The target was a carrier domain-containing protein from Planosporangium.

Target sequence: MPEQTIADRVRRLVVEAAPIAVGRVHAGMVLTDDLGYDSLSLLELMGLLEAEFDLPPVDGDFRSVRTLQDAEDMVRRVLDARRSRPRTPA

Starting minibinder sequence: SDEDDEEIRRKRRELVEALKRVQKVAGESTPKADEIRREAAEALDRYPELKELFLALMSDDELEALREVLEEQ

A model of the two together, with the target as the first chain:
């Protein structure tokens, strides 16, 4: 089976956490306005993204996430930063 | 560290549960509802870093539900 892209994985979680039933999503959709997110569902999405990608807590980075594209960009950015800063020396 | 990460996530879950309780009593003026809202405000104050995140993510409706308690702070 081909591996899913970061974008595919983020989109799936955004659909799963959305308070309304959503069949298709576009990168420009605003999570609150277009997909019905509120603070609780945003916090749930944040936790789902952390678990999916094994991220550290993204509290600071997630504050600026408004669109689906923003969520994908945030995940990519955090993963890139994690590669530049090893977690804990052995 | 991983232990610090788990502590942050635990605190975040505490705030989420407190705010779920506030949503359940939205519009109620009973002493129990007032206690629930005050407990949520106290939880937000216990974790000021998470309070800033939460305020950034809250909708206008959610802010309105907590406005009186947050403004008393």
């Amino acid at each position: 089976m081909p591996e899913q892209t970061i974008a595919d994985r983020v989109r799936r979680l955004v659909v799963e956490a959305a308070p309304i039933a959503v069949g298709r999503v576009h990168a420009g959709m605003v999570l609150t306005d277009d997909l019905g997110y509120d603070s609780l569902s945003l916090l749930e999405l944040m936790g789902l993204l952390e678990a999916e990608f094994d991220l550290p807590p993204v509290d600071g980075d997630f504050r600026s996430v408004r669109t689906l594209q923003d969520a994908e960009d945030m995940v990519r950015r955090v993963l890139d930063a994690r590669r530049s800063r090893p977690r804990t020396p052995a | 560290s991983d232990e610090d990460d788990e502590e942050i996530r635990r605190k975040r879950r505490e705030l989420v549960e407190a705010l779920k309780r506030v949503q359940k009593v939205a519009g109620e003026s009973t002493p129990k509802a007032d206690e629930i809202r005050r407990e949520a405000a106290e939880a937000l104050d216990r974790y000021p870093e998470l309070k800033e995140l939460f305020l950034a993510l809250m909708s206008d409706d959610e802010l309105e539900a907590l406005r009186e308690v947050l403004e008393e702070q």

All structures and changes in binding described here were predicted by computation, and none was measured.

The first mutant combined K20R in helix 1 of the binder with A56R in helix 3, and it underperformed the starting design in silico. K20 had only grazed target L40, whereas R20 lay against it and formed a salt bridge with target E44. A56 had skimmed target R63, and R56 hydrogen-bonded to that residue's backbone but brought its positive charge near target R66. Binder E62 also lost its hydrogen bond to the backbone of target S39. These costs may have outweighed the gains, though neither mutation was isolated.

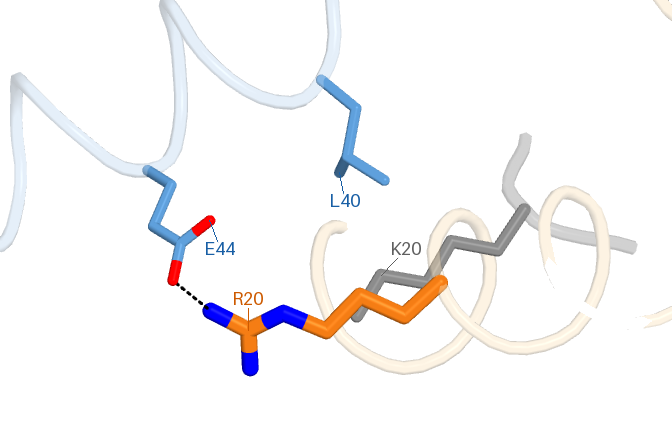
K20R beside target L40 and E44, with the old side chain gray, the new one orange and target residues blue. The close-ups each come from a single predicted structure, whose polar contacts are dashed; the description keeps to bonds found in a majority of the models.

R12G, in helix 1, sharply reduced predicted binding. The arginine had rested against target M46 and formed salt bridges with target E50 and D59. Glycine has no side chain to do either job, and the mutant could not be placed reliably on the target.

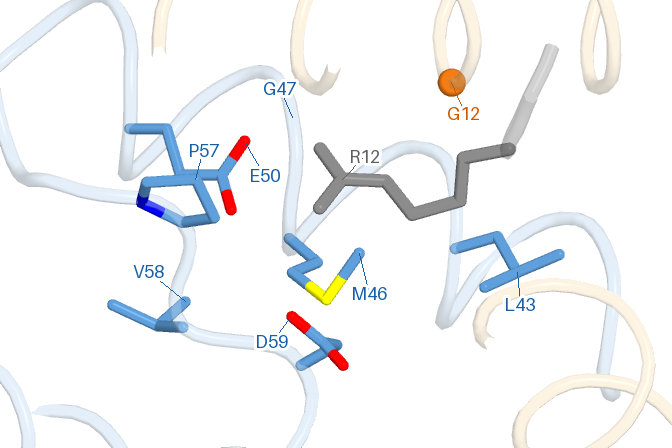
R12G with target M46, E50, D59 and their neighbors.

With R12F, predicted affinity fell steeply, and the binding geometry was again uncertain. Phenylalanine offers bulk and a nonpolar surface but no charge, which suggested that filling the space could not replace arginine's pairing with the target's acidic residues.

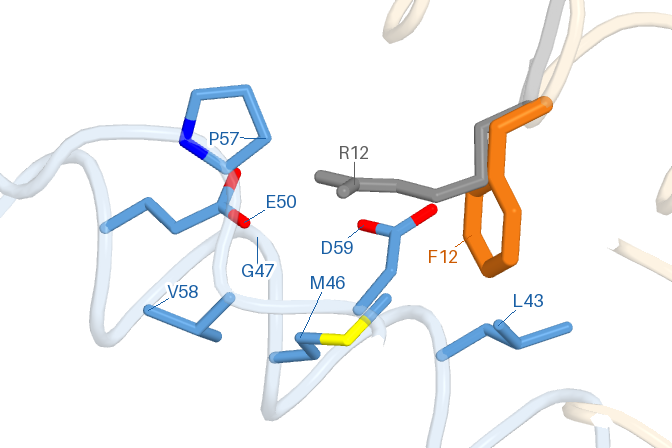
R12F overlaid on the earlier design's pose, near target M46, E50 and D59.

A mutant carrying L53R in helix 3 and E62M in helix 4 fell far below the incumbent, the best design so far, in silico. Binder L53 had nestled among target L43, M46, D59 and R63, while binder E62 had hydrogen-bonded to target S39. No dependable arrangement of the complex emerged. Putting a charge into a partly hydrophobic site and removing a hydrogen-bonding group could each have done harm.

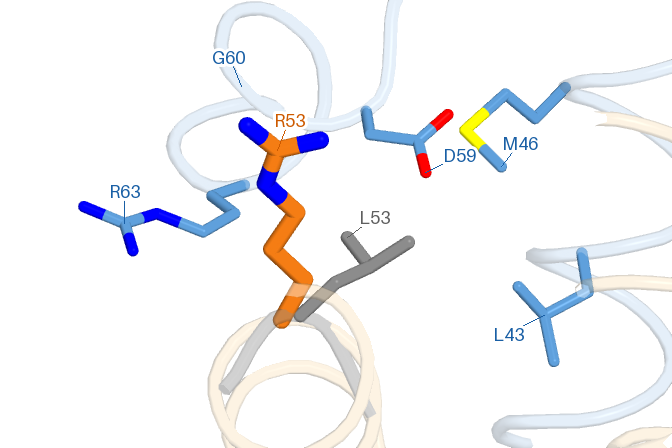
L53R overlaid on the earlier design's pose, among target L43, M46, D59 and R63.

Pairing I8M in helix 1 with E62S in helix 4 decreased predicted affinity. Methionine lay against target P57, as isoleucine had. The short serine only brushed target Y37 and D38 and lacked the glutamate's hydrogen bonds to target S39, although binder L63 moved into contact with target D38 and S39. The missing hydrogen bonds were a plausible cause, but I8M could also have contributed.

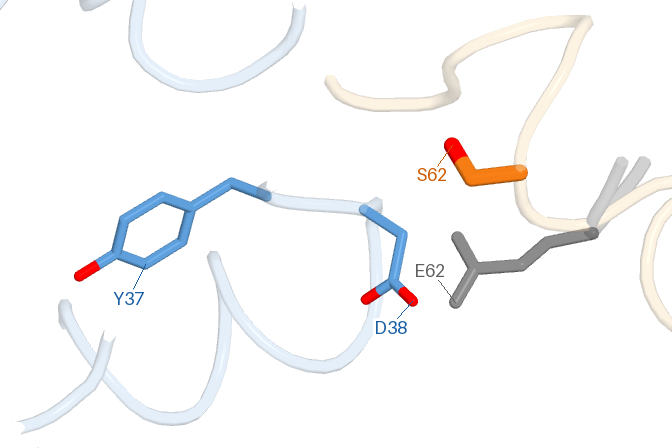
E62S near target Y37 and D38, with the old binder overlaid on the new pose.

L19G, in helix 1, improved predicted binding, and this mutant became the incumbent. Leucine had leaned on target L40, which glycine hardly reached. The contacts did not explain the gain, since trimming a hydrophobic contact and putting glycine in a helix are both usually costly.

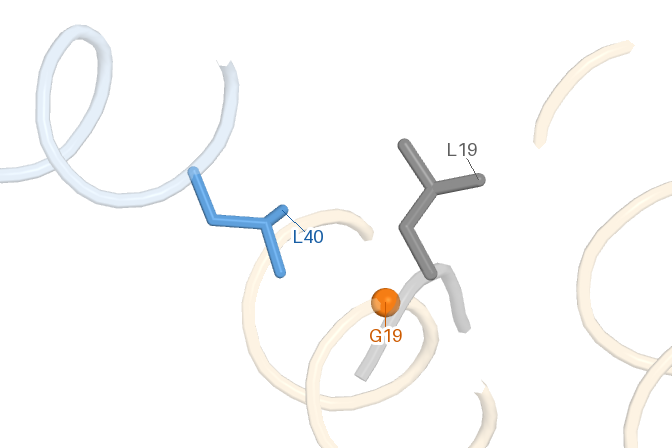
L19G beside target L40.

On that background, D5Y near the start of helix 1 lowered predicted affinity. Aspartate had touched target P57, and tyrosine spread across both P56 and P57 of that target loop. Aromatic rings often sit well against proline, so the contacts gave no clear reason for the decline.

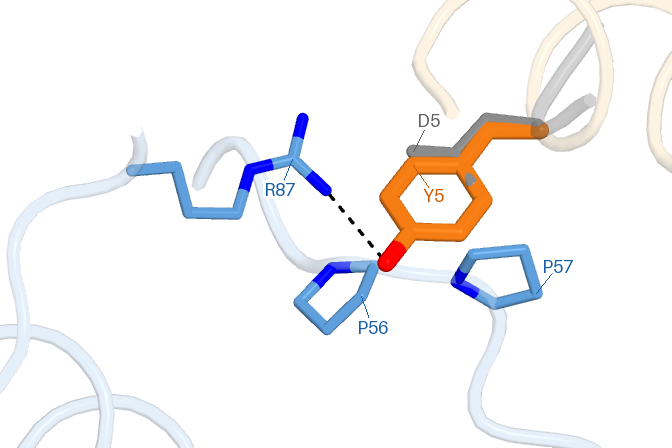
D5Y with target P56, P57 and R87.

L50W, in helix 3, greatly reduced predicted binding. Binder L50 had made only glancing contact with target D59, and tryptophan made no consistent contact with the target. So small a loss hardly accounted for the result, though the large ring might have disturbed the binder's own helix packing.

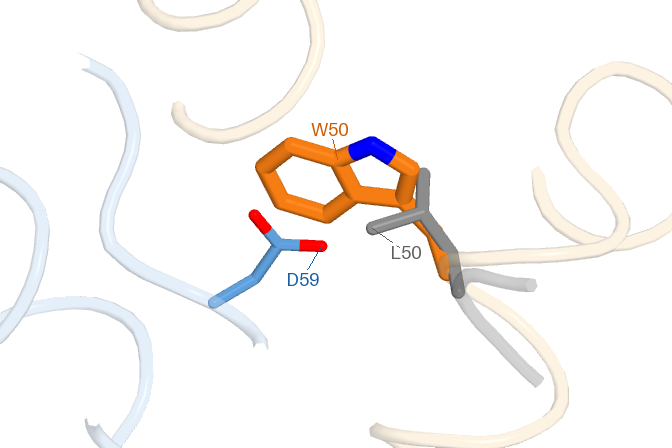
L50W near target D59.

K20R was then tried alone on the L19G incumbent, which it outperformed in silico and replaced. In this background, lysine already formed a salt bridge with target E44. Arginine kept that bridge and also lay against target L40, probably helped by its longer reach and flat guanidinium group. This cast suspicion on A56R in the first mutant, although that design had still carried L19.

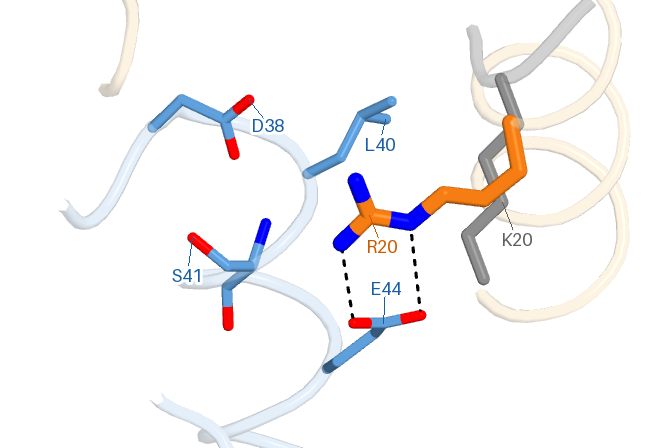
K20R with target D38, L40, S41 and E44.

R9A, in helix 1, caused a large drop in predicted affinity. The arginine had formed a salt bridge with target E50, hydrogen-bonded to the backbone of target L55 and rested against target P57. Alanine kept no stable contact, so the long, charged side chain appeared to be an anchor between the target's helix and the adjoining loop.

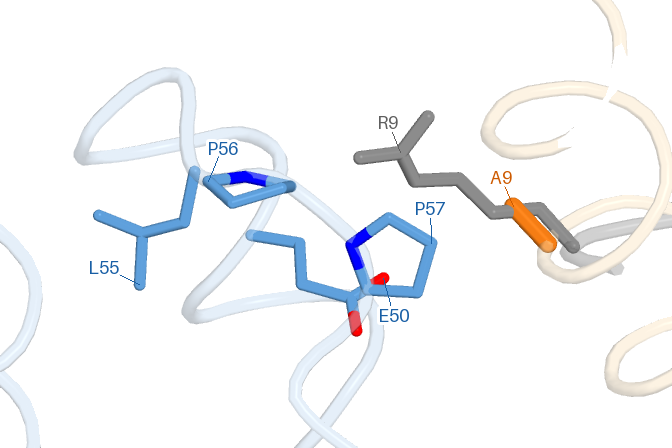
R9A with target E50, L55, P56 and P57.

Combining R12Q in helix 1 with L57D in helix 3 left predicted binding far weaker, with no trustworthy model of the complex. In the incumbent, R12 had touched target L43 and bridged to target E50 and D59, while binder L57 had covered target S39, L42 and L43. Glutamine cannot form salt bridges, and aspartate is poorly suited to a leucine-rich surface. Either mutation might have been enough.

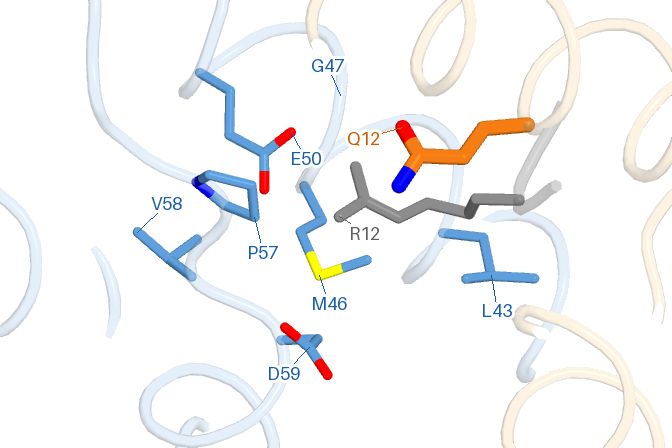
R12Q with target L43, E50, D59 and their neighbors.

E62K, in helix 4, underperformed the incumbent by a wide margin in silico. The glutamate had sat close to the like-charged target D38, so a charge reversal might have looked attractive. Lysine, however, hydrogen-bonded to the backbone of target T32 and gave up the bonds to target S39, and binder L53 lost contact with target L43. Accepting hydrogen bonds from S39 apparently mattered more than avoiding the nearby negative charge.

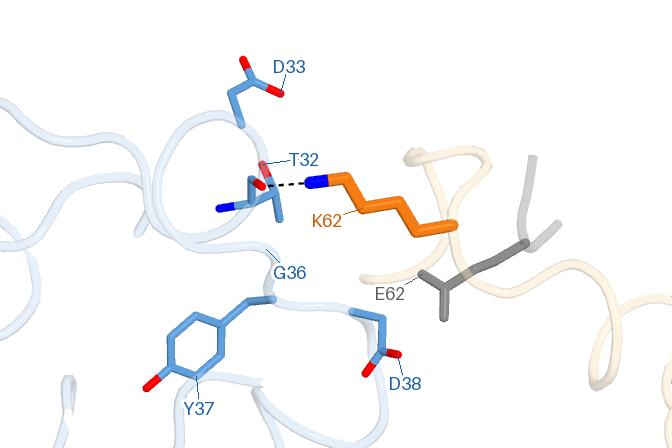
E62K near target T32, Y37 and D38, with the old binder overlaid on the new pose.

After R12I in helix 1, predicted affinity decreased sharply. Isoleucine preserved the contact with target L43 but not the salt bridges to target E50 and D59. Binder R9 also lost its bonds to target E50 and L55, and binder D5 left target P57 and came near the like-charged target D54. New interactions of binder R20 with target D38 and S41 did not compensate. R12 therefore seemed to help hold its neighbors in place.

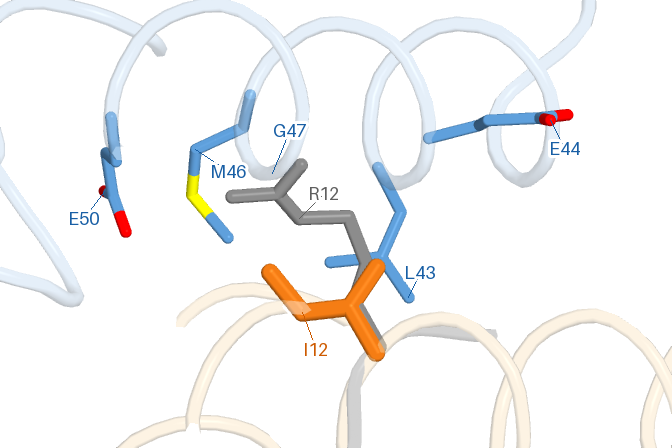
R12I near target L43, M46 and E50, with the old binder overlaid on the new pose.

F54L and A56S, both in helix 3, together improved predicted binding and were carried into a new incumbent. Binder F54 had contacted target S39, L40 and L43, and the smaller leucine retained S39 and L43. Serine, like alanine, only skimmed target R63. Binder R12 regained contact with target M46, which hinted at a better fit, but the benefit could not be assigned to either mutation alone.

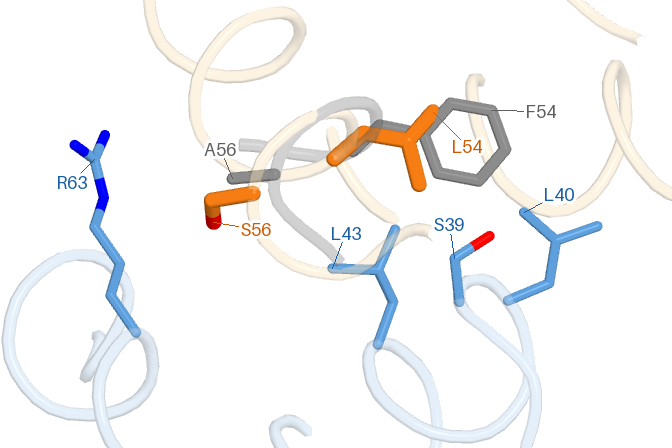
F54L and A56S with target S39, L40, L43 and R63.

R12Y with R20K, both in helix 1, greatly decreased predicted affinity. Tyrosine lay against target L43, M46 and G47 and hydrogen-bonded to target E50, but could not reproduce the salt bridges. Lysine only brushed target L40 and E44, whereas R20 had rested on L40 and bridged to target D38 and E44. The binder shifted: its L57 reached target M46, but its D5 and I8 left target P57, and its R9 lost the bridge to target E50. The two mutations were not separated, although every replacement of R12 had removed the positive charge and fared badly.

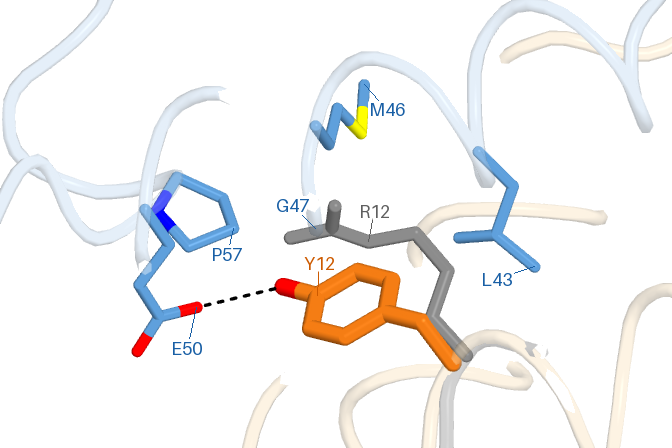
R12Y near target L43, M46, G47 and E50, with the old binder overlaid on the new pose.

S56D, in helix 3, left predicted binding essentially unchanged, and the incumbent stayed. Aspartate turned serine's marginal contact with target R63 into a salt bridge. An exposed ion pair may gain little once the cost of displacing water is paid.

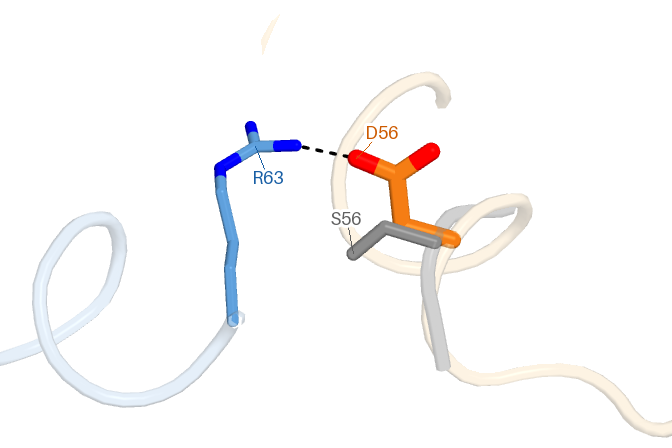
S56D beside target R63.

R21K in helix 1 with D34E in helix 2 performed about as well as the incumbent in silico and was not adopted. Neither position had persistent contact with the target before or after, and both mutations conserved charge, consistent with the neutral result.

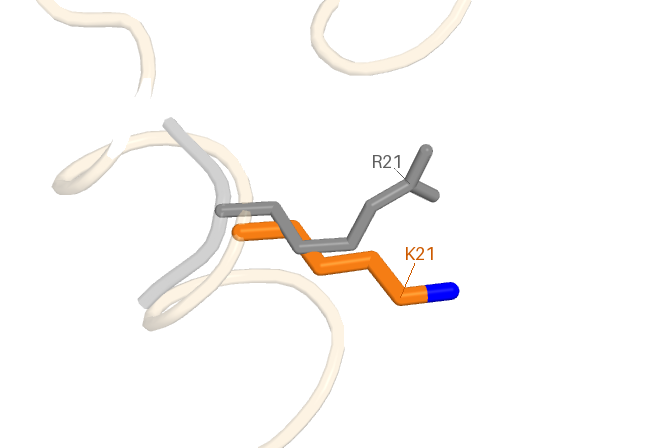
R21K, with no target residue close enough to be drawn.

The best design overall carried L19G, K20R, F54L and A56S. It far outperformed the starting design in silico, and its interface was predicted with confidence.

Final sequence: SDEDDEEIRRKRRELVEAGRRVQKVAGESTPKADEIRREAAEALDRYPELKELLLSLMSDDELEALREVLEEQ

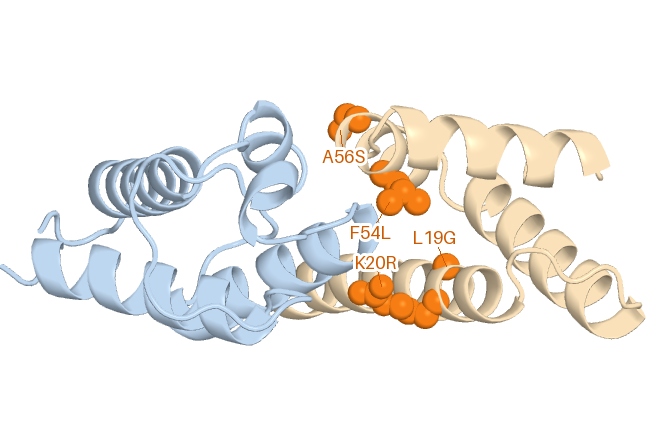
The whole final complex, with the target pale blue, the binder pale orange and side chains that differ from the start shown as orange spheres.

The predictions favored a binder that covered the target's hydrophobic L40, L42, L43 and M46 and met the surrounding acidic residues with arginines. On helix 1, R12 paired with target E50 and D59, R9 engaged target E50 and the L55 backbone, and R20 reached target D38, L40 and E44. Binder D5 and I8 rested on target P57, while V16 and Q23 met the target around L43 and L40, respectively. On helix 3, leucines at 53, 54 and 57 supplied the nonpolar contact, though none was tested alone. On helix 4, the predictions favored glutamate at 62, hydrogen-bonded to target S39 despite the nearby D38. Glycine was preferred to leucine at binder position 19, for unclear reasons, and position 56 accepted serine or aspartate.

The computed results argued against removing the arginines at binder positions 9 and 12, replacing binder E62, or introducing large aromatics at 5 or 50. Less directly, they also discouraged charges at 53 or 57 and arginine at 56. Added contacts alone did not ensure better predicted binding, particularly when the existing polar anchors were disturbed.